Side-chain changes in a minibinder for a Centruroides ribonuclease P subunit

The target, ribonuclease P protein subunit p14-like from Centruroides (possibly a single domain of it), has the sequence: MEFLEEASPYKDKEFCYLDVFLEFDRNYENEIDENHFKCIVVQALQQMFGIVGSAIDIDVLKYREEDRRAFLRCPGKKVEKVRIALTIFSSYENVNCCFRINKVTPDLTSLSKNT

The 78-residue minibinder starts as: GEEQRRSDVAAVVLVLIGRVRRLTEGVPLRLRALAKLRSLIESGVLQEVAEDMVDENSPEEVQAYFAENREDIARAAQ

The site centers on a mostly hydrophobic patch formed by target Met48, Phe49, Val52 and Ile88, with Lys11, Asp25, Lys78 and Lys81 supplying charges around it. Every structure described here is a model, and every rise, fall or lack of change in binding is calculated rather than measured. Each trial alters the working design, the best one found up to that point.

The first trial, p.Arg30Leu, replaces a residue in binder helix 2 that forms a salt bridge with target Asp25. Computed binding goes down sharply, and the change is discarded. The variant has no reliable placement on the target. Leucine cannot pair with a carboxylate, which may matter in this starting arrangement, but the cause remains uncertain.

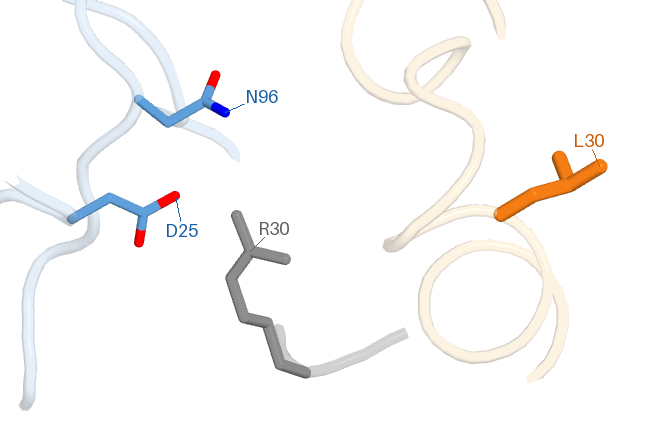
The p.Arg30Leu change, superimposed on the earlier pose near target Asp25 and Asn96, with the old side chain gray, the new one orange and target residues blue. In every panel, a dashed line is a polar contact in that particular model; the text follows the consensus of the predictions, so the two can differ.

In helix 4, binder Tyr65 lies against target Phe49 and Val52 and hydrogen-bonds to the Phe49 backbone. With p.Tyr65Asp, computed binding goes down, so tyrosine stays. Aspartate only grazes the target from Phe49 to Val52. It is probably too short to cover this surface, and it cannot donate the hydrogen bond.

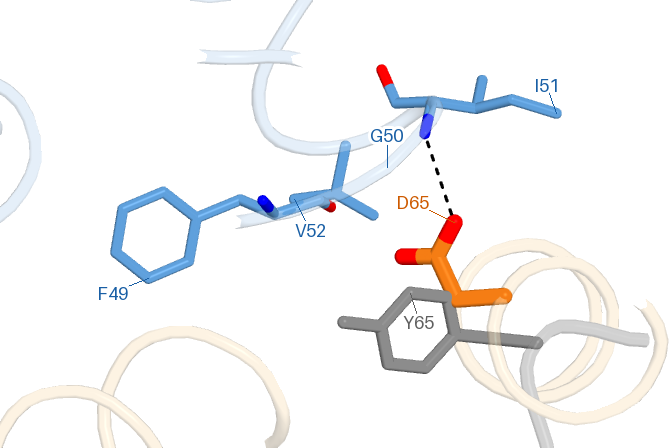
The p.Tyr65Asp change beside target Phe49, Gly50, Ile51 and Val52.

The change p.Leu31Pro falls in helix 2, where binder Leu31 rests on target Cys98. Computed binding goes up, and this variant becomes the working design. Proline makes no lasting target contact; elsewhere, binder Leu40 meets target Arg83 and binder Glu56 loses its salt bridge to target Lys81. The contacts do not explain the gain, though proline's rigid backbone may help position the helix.

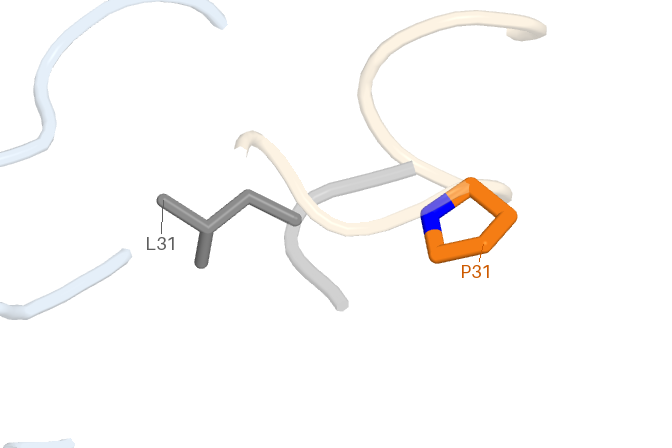
The p.Leu31Pro change with the two binders superimposed and no target residue near enough to show.

Binder Tyr65, still hydrogen-bonded to the target Phe49 backbone, is next changed by p.Tyr65Phe. Computed binding goes down steeply, and tyrosine is retained. Phenylalanine merely brushes Phe49. Since it keeps the ring but lacks the hydroxyl, the hydrogen bond that both replacements lose is the likely source of tyrosine's advantage.

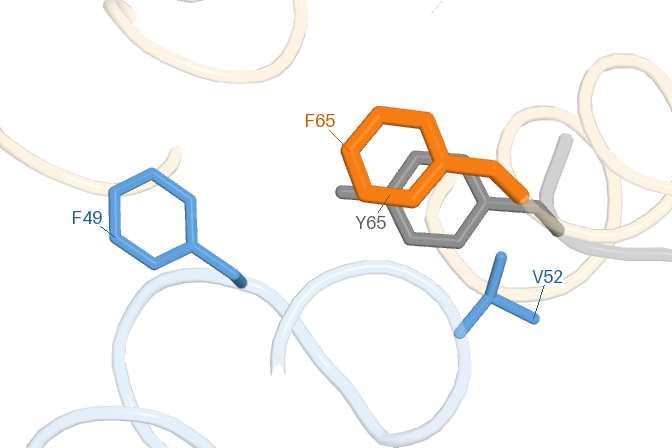
The p.Tyr65Phe change beside target Phe49 and Val52.

In helix 1, binder Arg19 leans on target Met48 and hydrogen-bonds to the backbone of Gln47 and Met48. The trial p.Arg19Glu sends computed binding far down and is set aside. Glutamate still touches Met48, but the hydrogen bonds disappear, as does the one from binder Tyr65. Backbone carbonyls accept hydrogen bonds, so they likely suit arginine's donor groups and disfavor a negative charge.

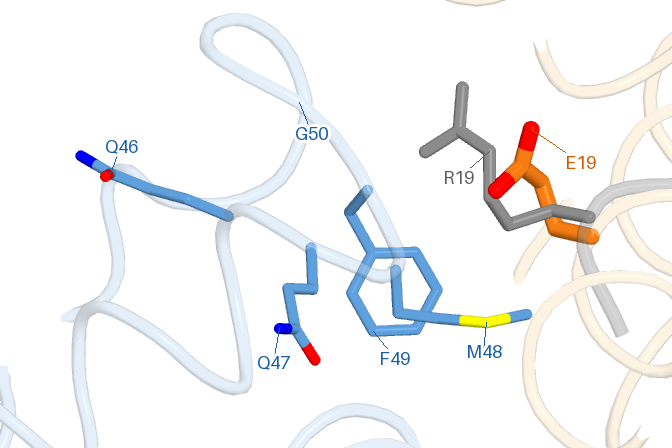
The p.Arg19Glu change beside target Gln46 through Gly50.

The trial p.Lys36Phe replaces a helix 2 lysine that pairs with target Glu5 but also sits near the positive target Arg83. Computed binding goes up, and the change joins Pro31 in the working design. The ring settles against target Arg83, Ile84 and Thr87, probably trading charge repulsion for nonpolar contact. Binder Val27 reaches target Ser90, while binder Arg30 gives up its Asp25 salt bridge, which is therefore dispensable in this arrangement.

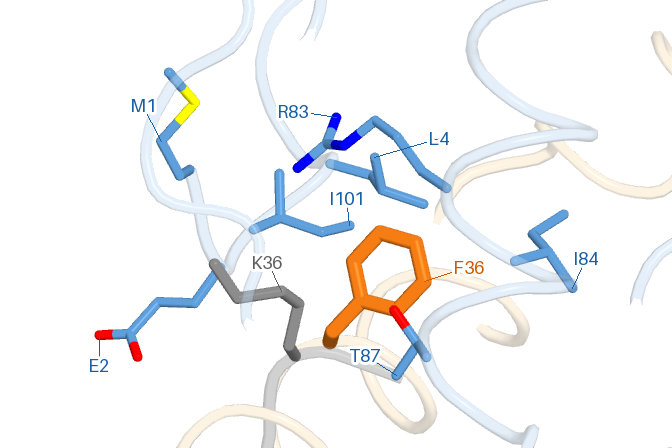
The p.Lys36Phe change among target residues including Arg83, Ile84 and Thr87.

Binder Val45, in helix 3, sits against target Glu80. Under p.Val45His, computed binding goes down, and valine stays. Histidine hardly reaches Glu80, and binder Val27 loses contact with target Ser90. A flat, polar ring seems to fit here less well than a compact aliphatic group.

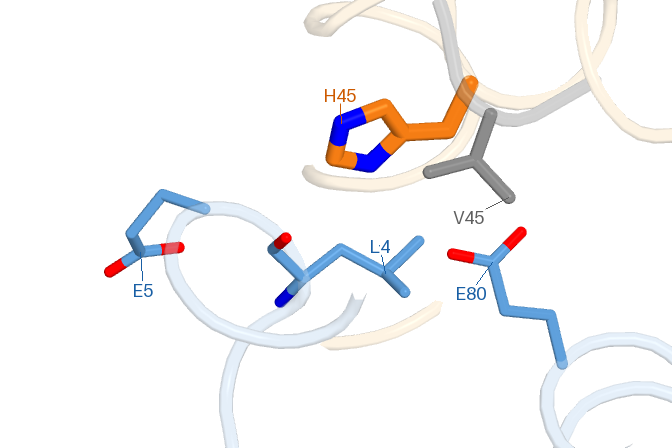
The p.Val45His change near target Leu4, Glu5 and Glu80.

At the start of helix 2, binder Leu29 makes only glancing contact with target Thr87. The trial is p.Leu29Asn. Computed binding goes up, so asparagine is carried forward with Pro31 and Phe36. It hydrogen-bonds to target Ser90 and the Thr87 backbone, and nestles against Ser90 and Cys98. The binder shifts: its Pro28 meets target Asn96 and its Arg32 bonds to the target Phe99 backbone, while its Phe36 leaves target Arg83. The amide probably satisfies polar groups that leucine cannot, and the new placement may add to the benefit.

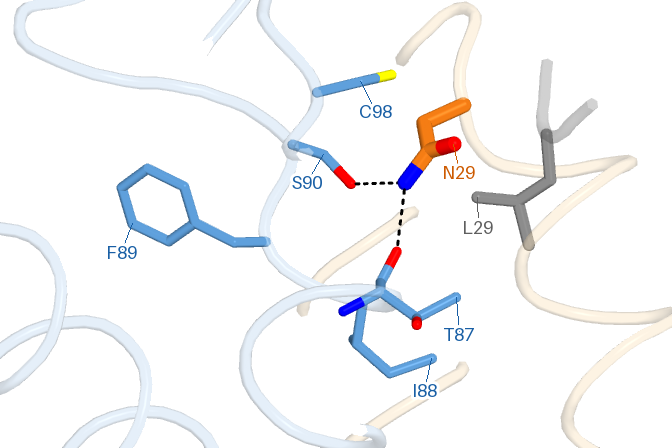
The p.Leu29Asn change beside target Thr87 through Ser90 and Cys98.

Binder Glu42, in helix 2, has no persistent partner on the target. With p.Glu42Tyr, computed binding is essentially unchanged, and the working design stands. Tyrosine finds no partner either, so its larger surface apparently goes unused.

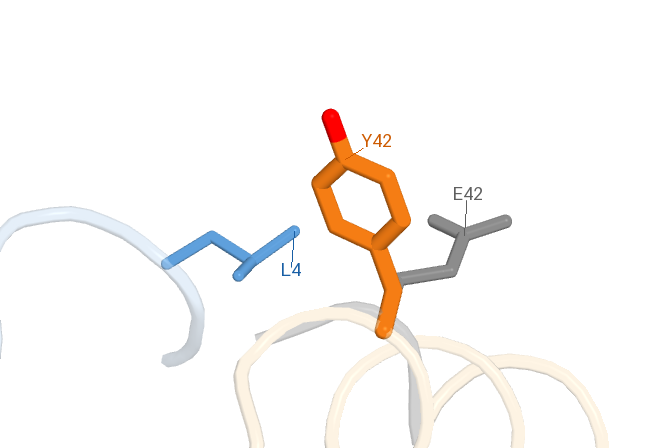
The p.Glu42Tyr change near target Leu4.

The change p.Asn29Ile replaces the binder amide that bonds to target Thr87 and Ser90 and touches Cys98. Computed binding goes down, and asparagine remains. Isoleucine holds no stable contact, and binder Val27, Pro28 and Arg32 lose interactions as well. With both leucine and isoleucine trailing asparagine, this spot appears to reward hydrogen bonding over hydrophobic bulk.

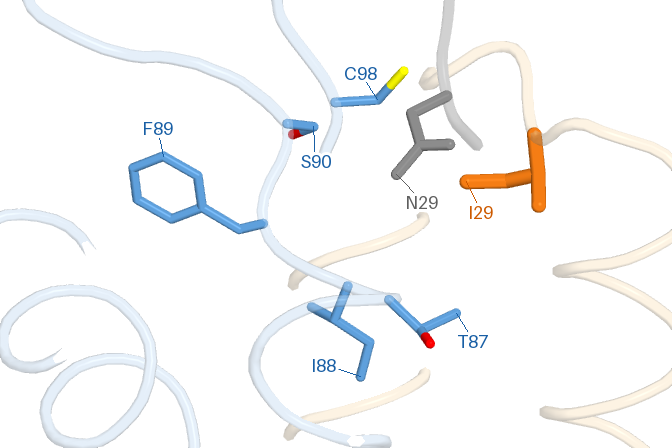
The p.Asn29Ile change beside target Thr87 through Ser90 and Cys98.

The trial p.Glu42Ala returns to binder Glu42, which still lacks a target partner. Computed binding holds about level, and the change is not adopted. Alanine also stays clear of the target. Acidic, aromatic and small residues perform alike here, as expected outside the interface.

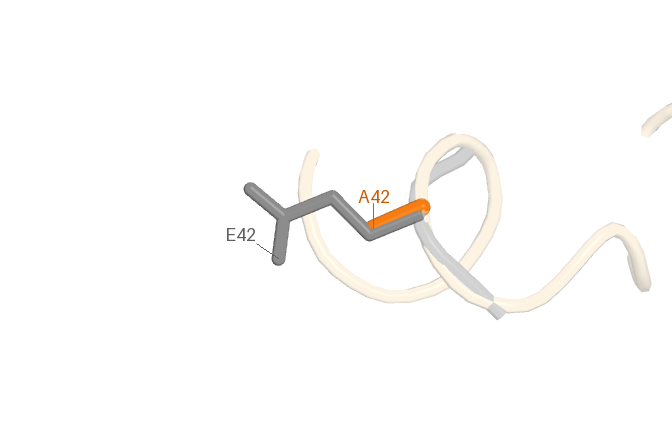
The p.Glu42Ala change, with no target residue near enough to show.

Binder Val45 now touches both Ala7 and Glu80 of the target. After p.Val45Ile, computed binding stays much the same, and valine is kept. Isoleucine preserves both contacts, probably because it shares the branched aliphatic shape that histidine lacks.

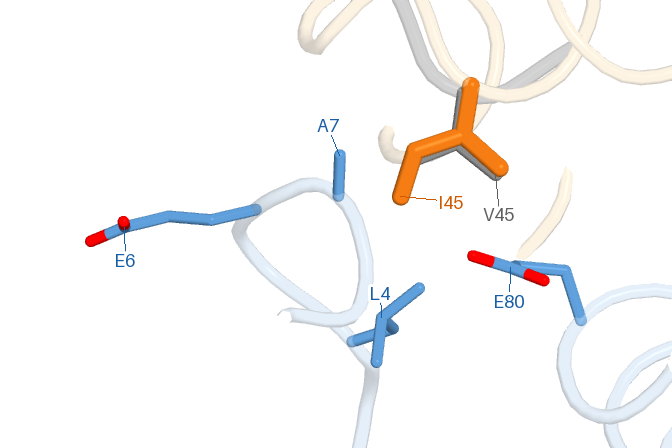
The p.Val45Ile change near target Leu4, Glu6, Ala7 and Glu80.

In helix 3, binder Glu48 at this stage only skims target Glu6, Ala7 and Lys11. Shortening it with p.Glu48Asp leaves computed binding about where it was, and glutamate stays. Aspartate keeps the charge and a faint contact with Lys11, so there is probably little to lose.

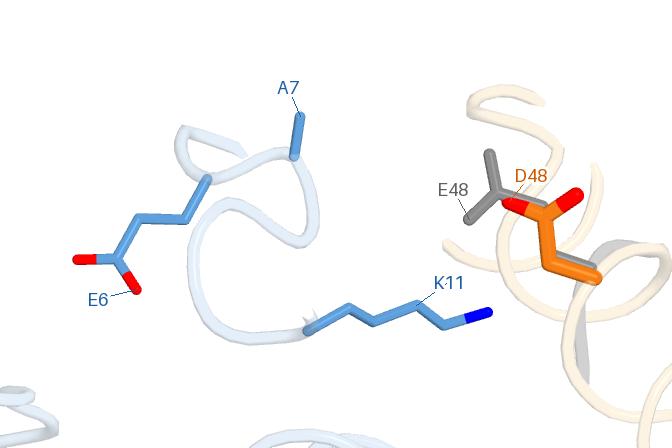
The p.Glu48Asp change near target Glu6, Ala7 and Lys11.

The change p.Gly1Ser alters the binder's N-terminal residue, which has no regular contact with the target. Computed binding shows no real change, and glycine is retained. Serine is likewise unengaged, presumably too far away to matter.

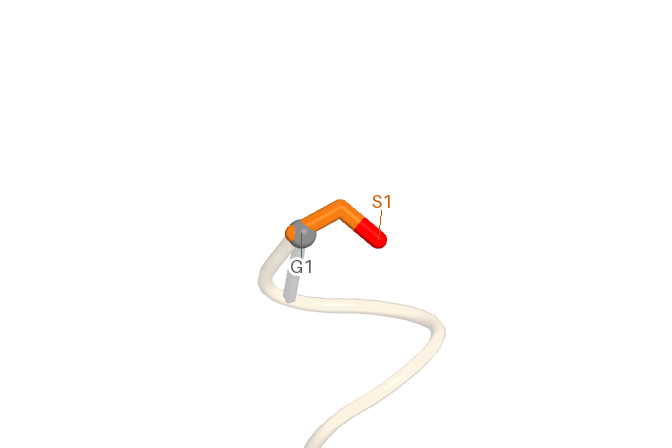
The p.Gly1Ser change, with no target residue near enough to show.

Binder Met53 extends from helix 3 onto target Phe49 and Lys81. With p.Met53Gly, computed binding goes down a long way, and the variant is dropped. Its position on the target can no longer be predicted with confidence. Glycine removes the nonpolar side chain and also tends to destabilize helices; either effect could be responsible.

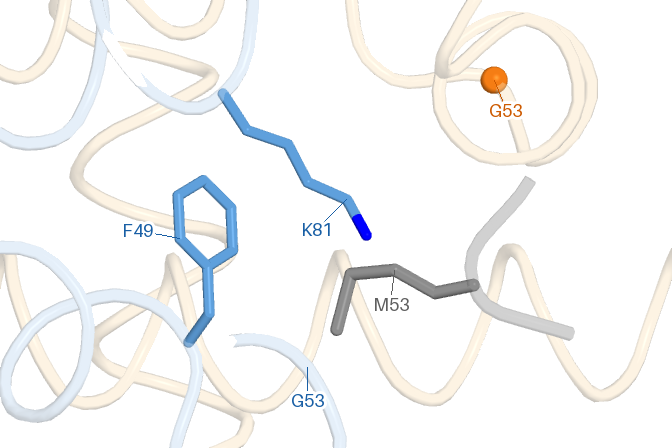
The p.Met53Gly change, superimposed on the earlier pose near target Phe49, Gly53 and Lys81.

The trial p.Leu40Ala trims a binder residue in helix 2 that rests on target Ile84. Computed binding is roughly unaffected, and leucine stays. Alanine just brushes target Leu4, but binder Ala33 gains contact with target Ile88 and binder Phe36 with target Arg83. These neighbors may compensate, or the leucine contact may simply be minor.

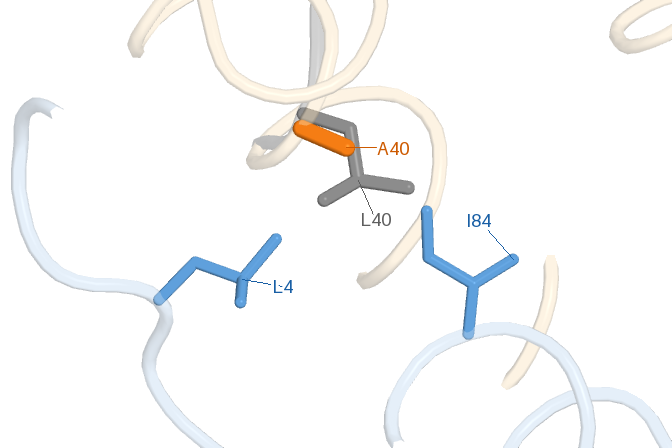
The p.Leu40Ala change near target Leu4 and Ile84.

Near the end of helix 3, binder Glu56 forms salt bridges with target Lys78 and Lys81. On making p.Glu56Ile, computed binding goes down, so glutamate is kept. Isoleucine scarcely meets either lysine. Binder Asp52 takes over the pairing, but binder Asn29 loses its hold on target Ser90 and Cys98. An acid at position 56 probably helps keep the whole binder aligned.

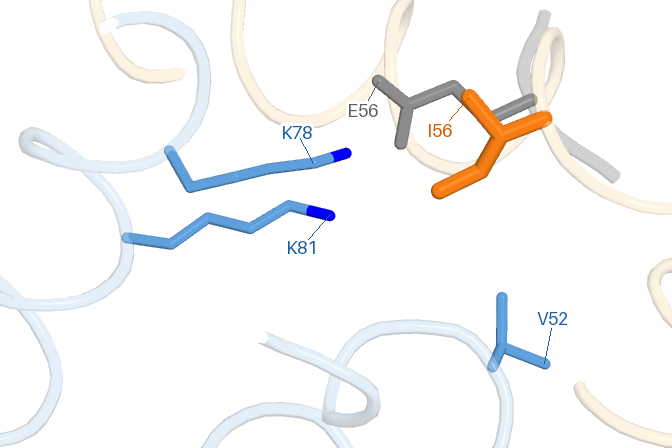
The p.Glu56Ile change near target Val52, Lys78 and Lys81.

In helix 1, binder Leu16 covers target Met48 and Phe49. The change p.Leu16Gly drives computed binding down heavily and is rejected. Glycine retains only a trace of contact with Met48. The loss likely reflects a gap over the hydrophobic patch, perhaps compounded by a less stable helix.

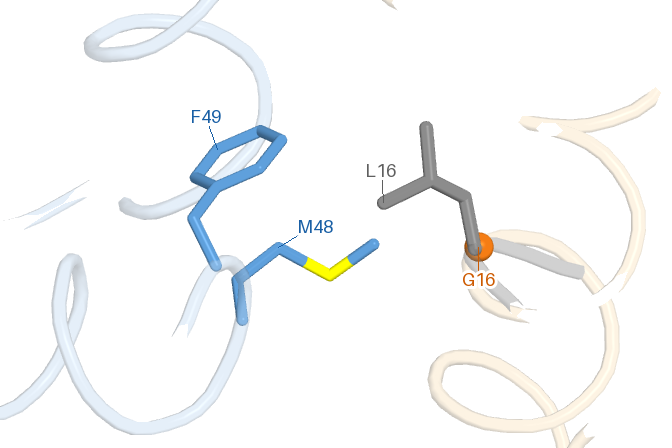
The p.Leu16Gly change beside target Met48 and Phe49.

The best design overall is p.Leu29Asn/p.Leu31Pro/p.Lys36Phe, with a confidently modelled interface and computed binding far above that of the start. Its sequence is: GEEQRRSDVAAVVLVLIGRVRRLTEGVPNRPRALAFLRSLIESGVLQEVAEDMVDENSPEEVQAYFAENREDIARAAQ

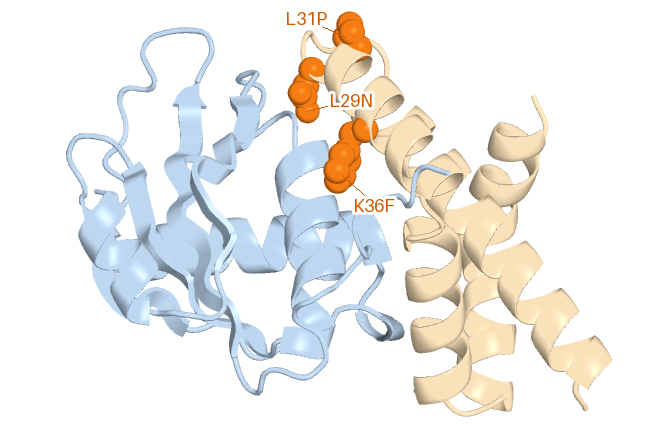
The final complex, with the target pale blue, the binder pale orange and the side chains that differ from the start as orange spheres.

For this target, the predictions favor substantial nonpolar side chains at binder positions 16 and 53, covering target Met48 and Phe49. Binder Val20, Leu23 and Val49 extend that cover, although they are untested. Phenylalanine at 36 suits target Ile84 and Thr87, and either valine or isoleucine at 45 suits target Ala7 and Glu80. Proline is preferred to leucine at 31, without a lasting contact of its own.

Around these contacts, the predictions favor specific polar partners: binder Arg19 for the backbone of target Gln47 and Met48, binder Asn29 for target Thr87 and Ser90, and binder Glu56 for target Lys78 and Lys81. Tyrosine is preferred at 65, though its bond to target Phe49 is not among the final model's main contacts. Binder positions 1, 40, 42 and 48 tolerate the changes tried. The predictions argue against glycine at 16 or 53, an acid at 19, aspartate or phenylalanine at 65, histidine at 45, and aliphatic residues at 29, 56 or, at least in the starting arrangement, 30.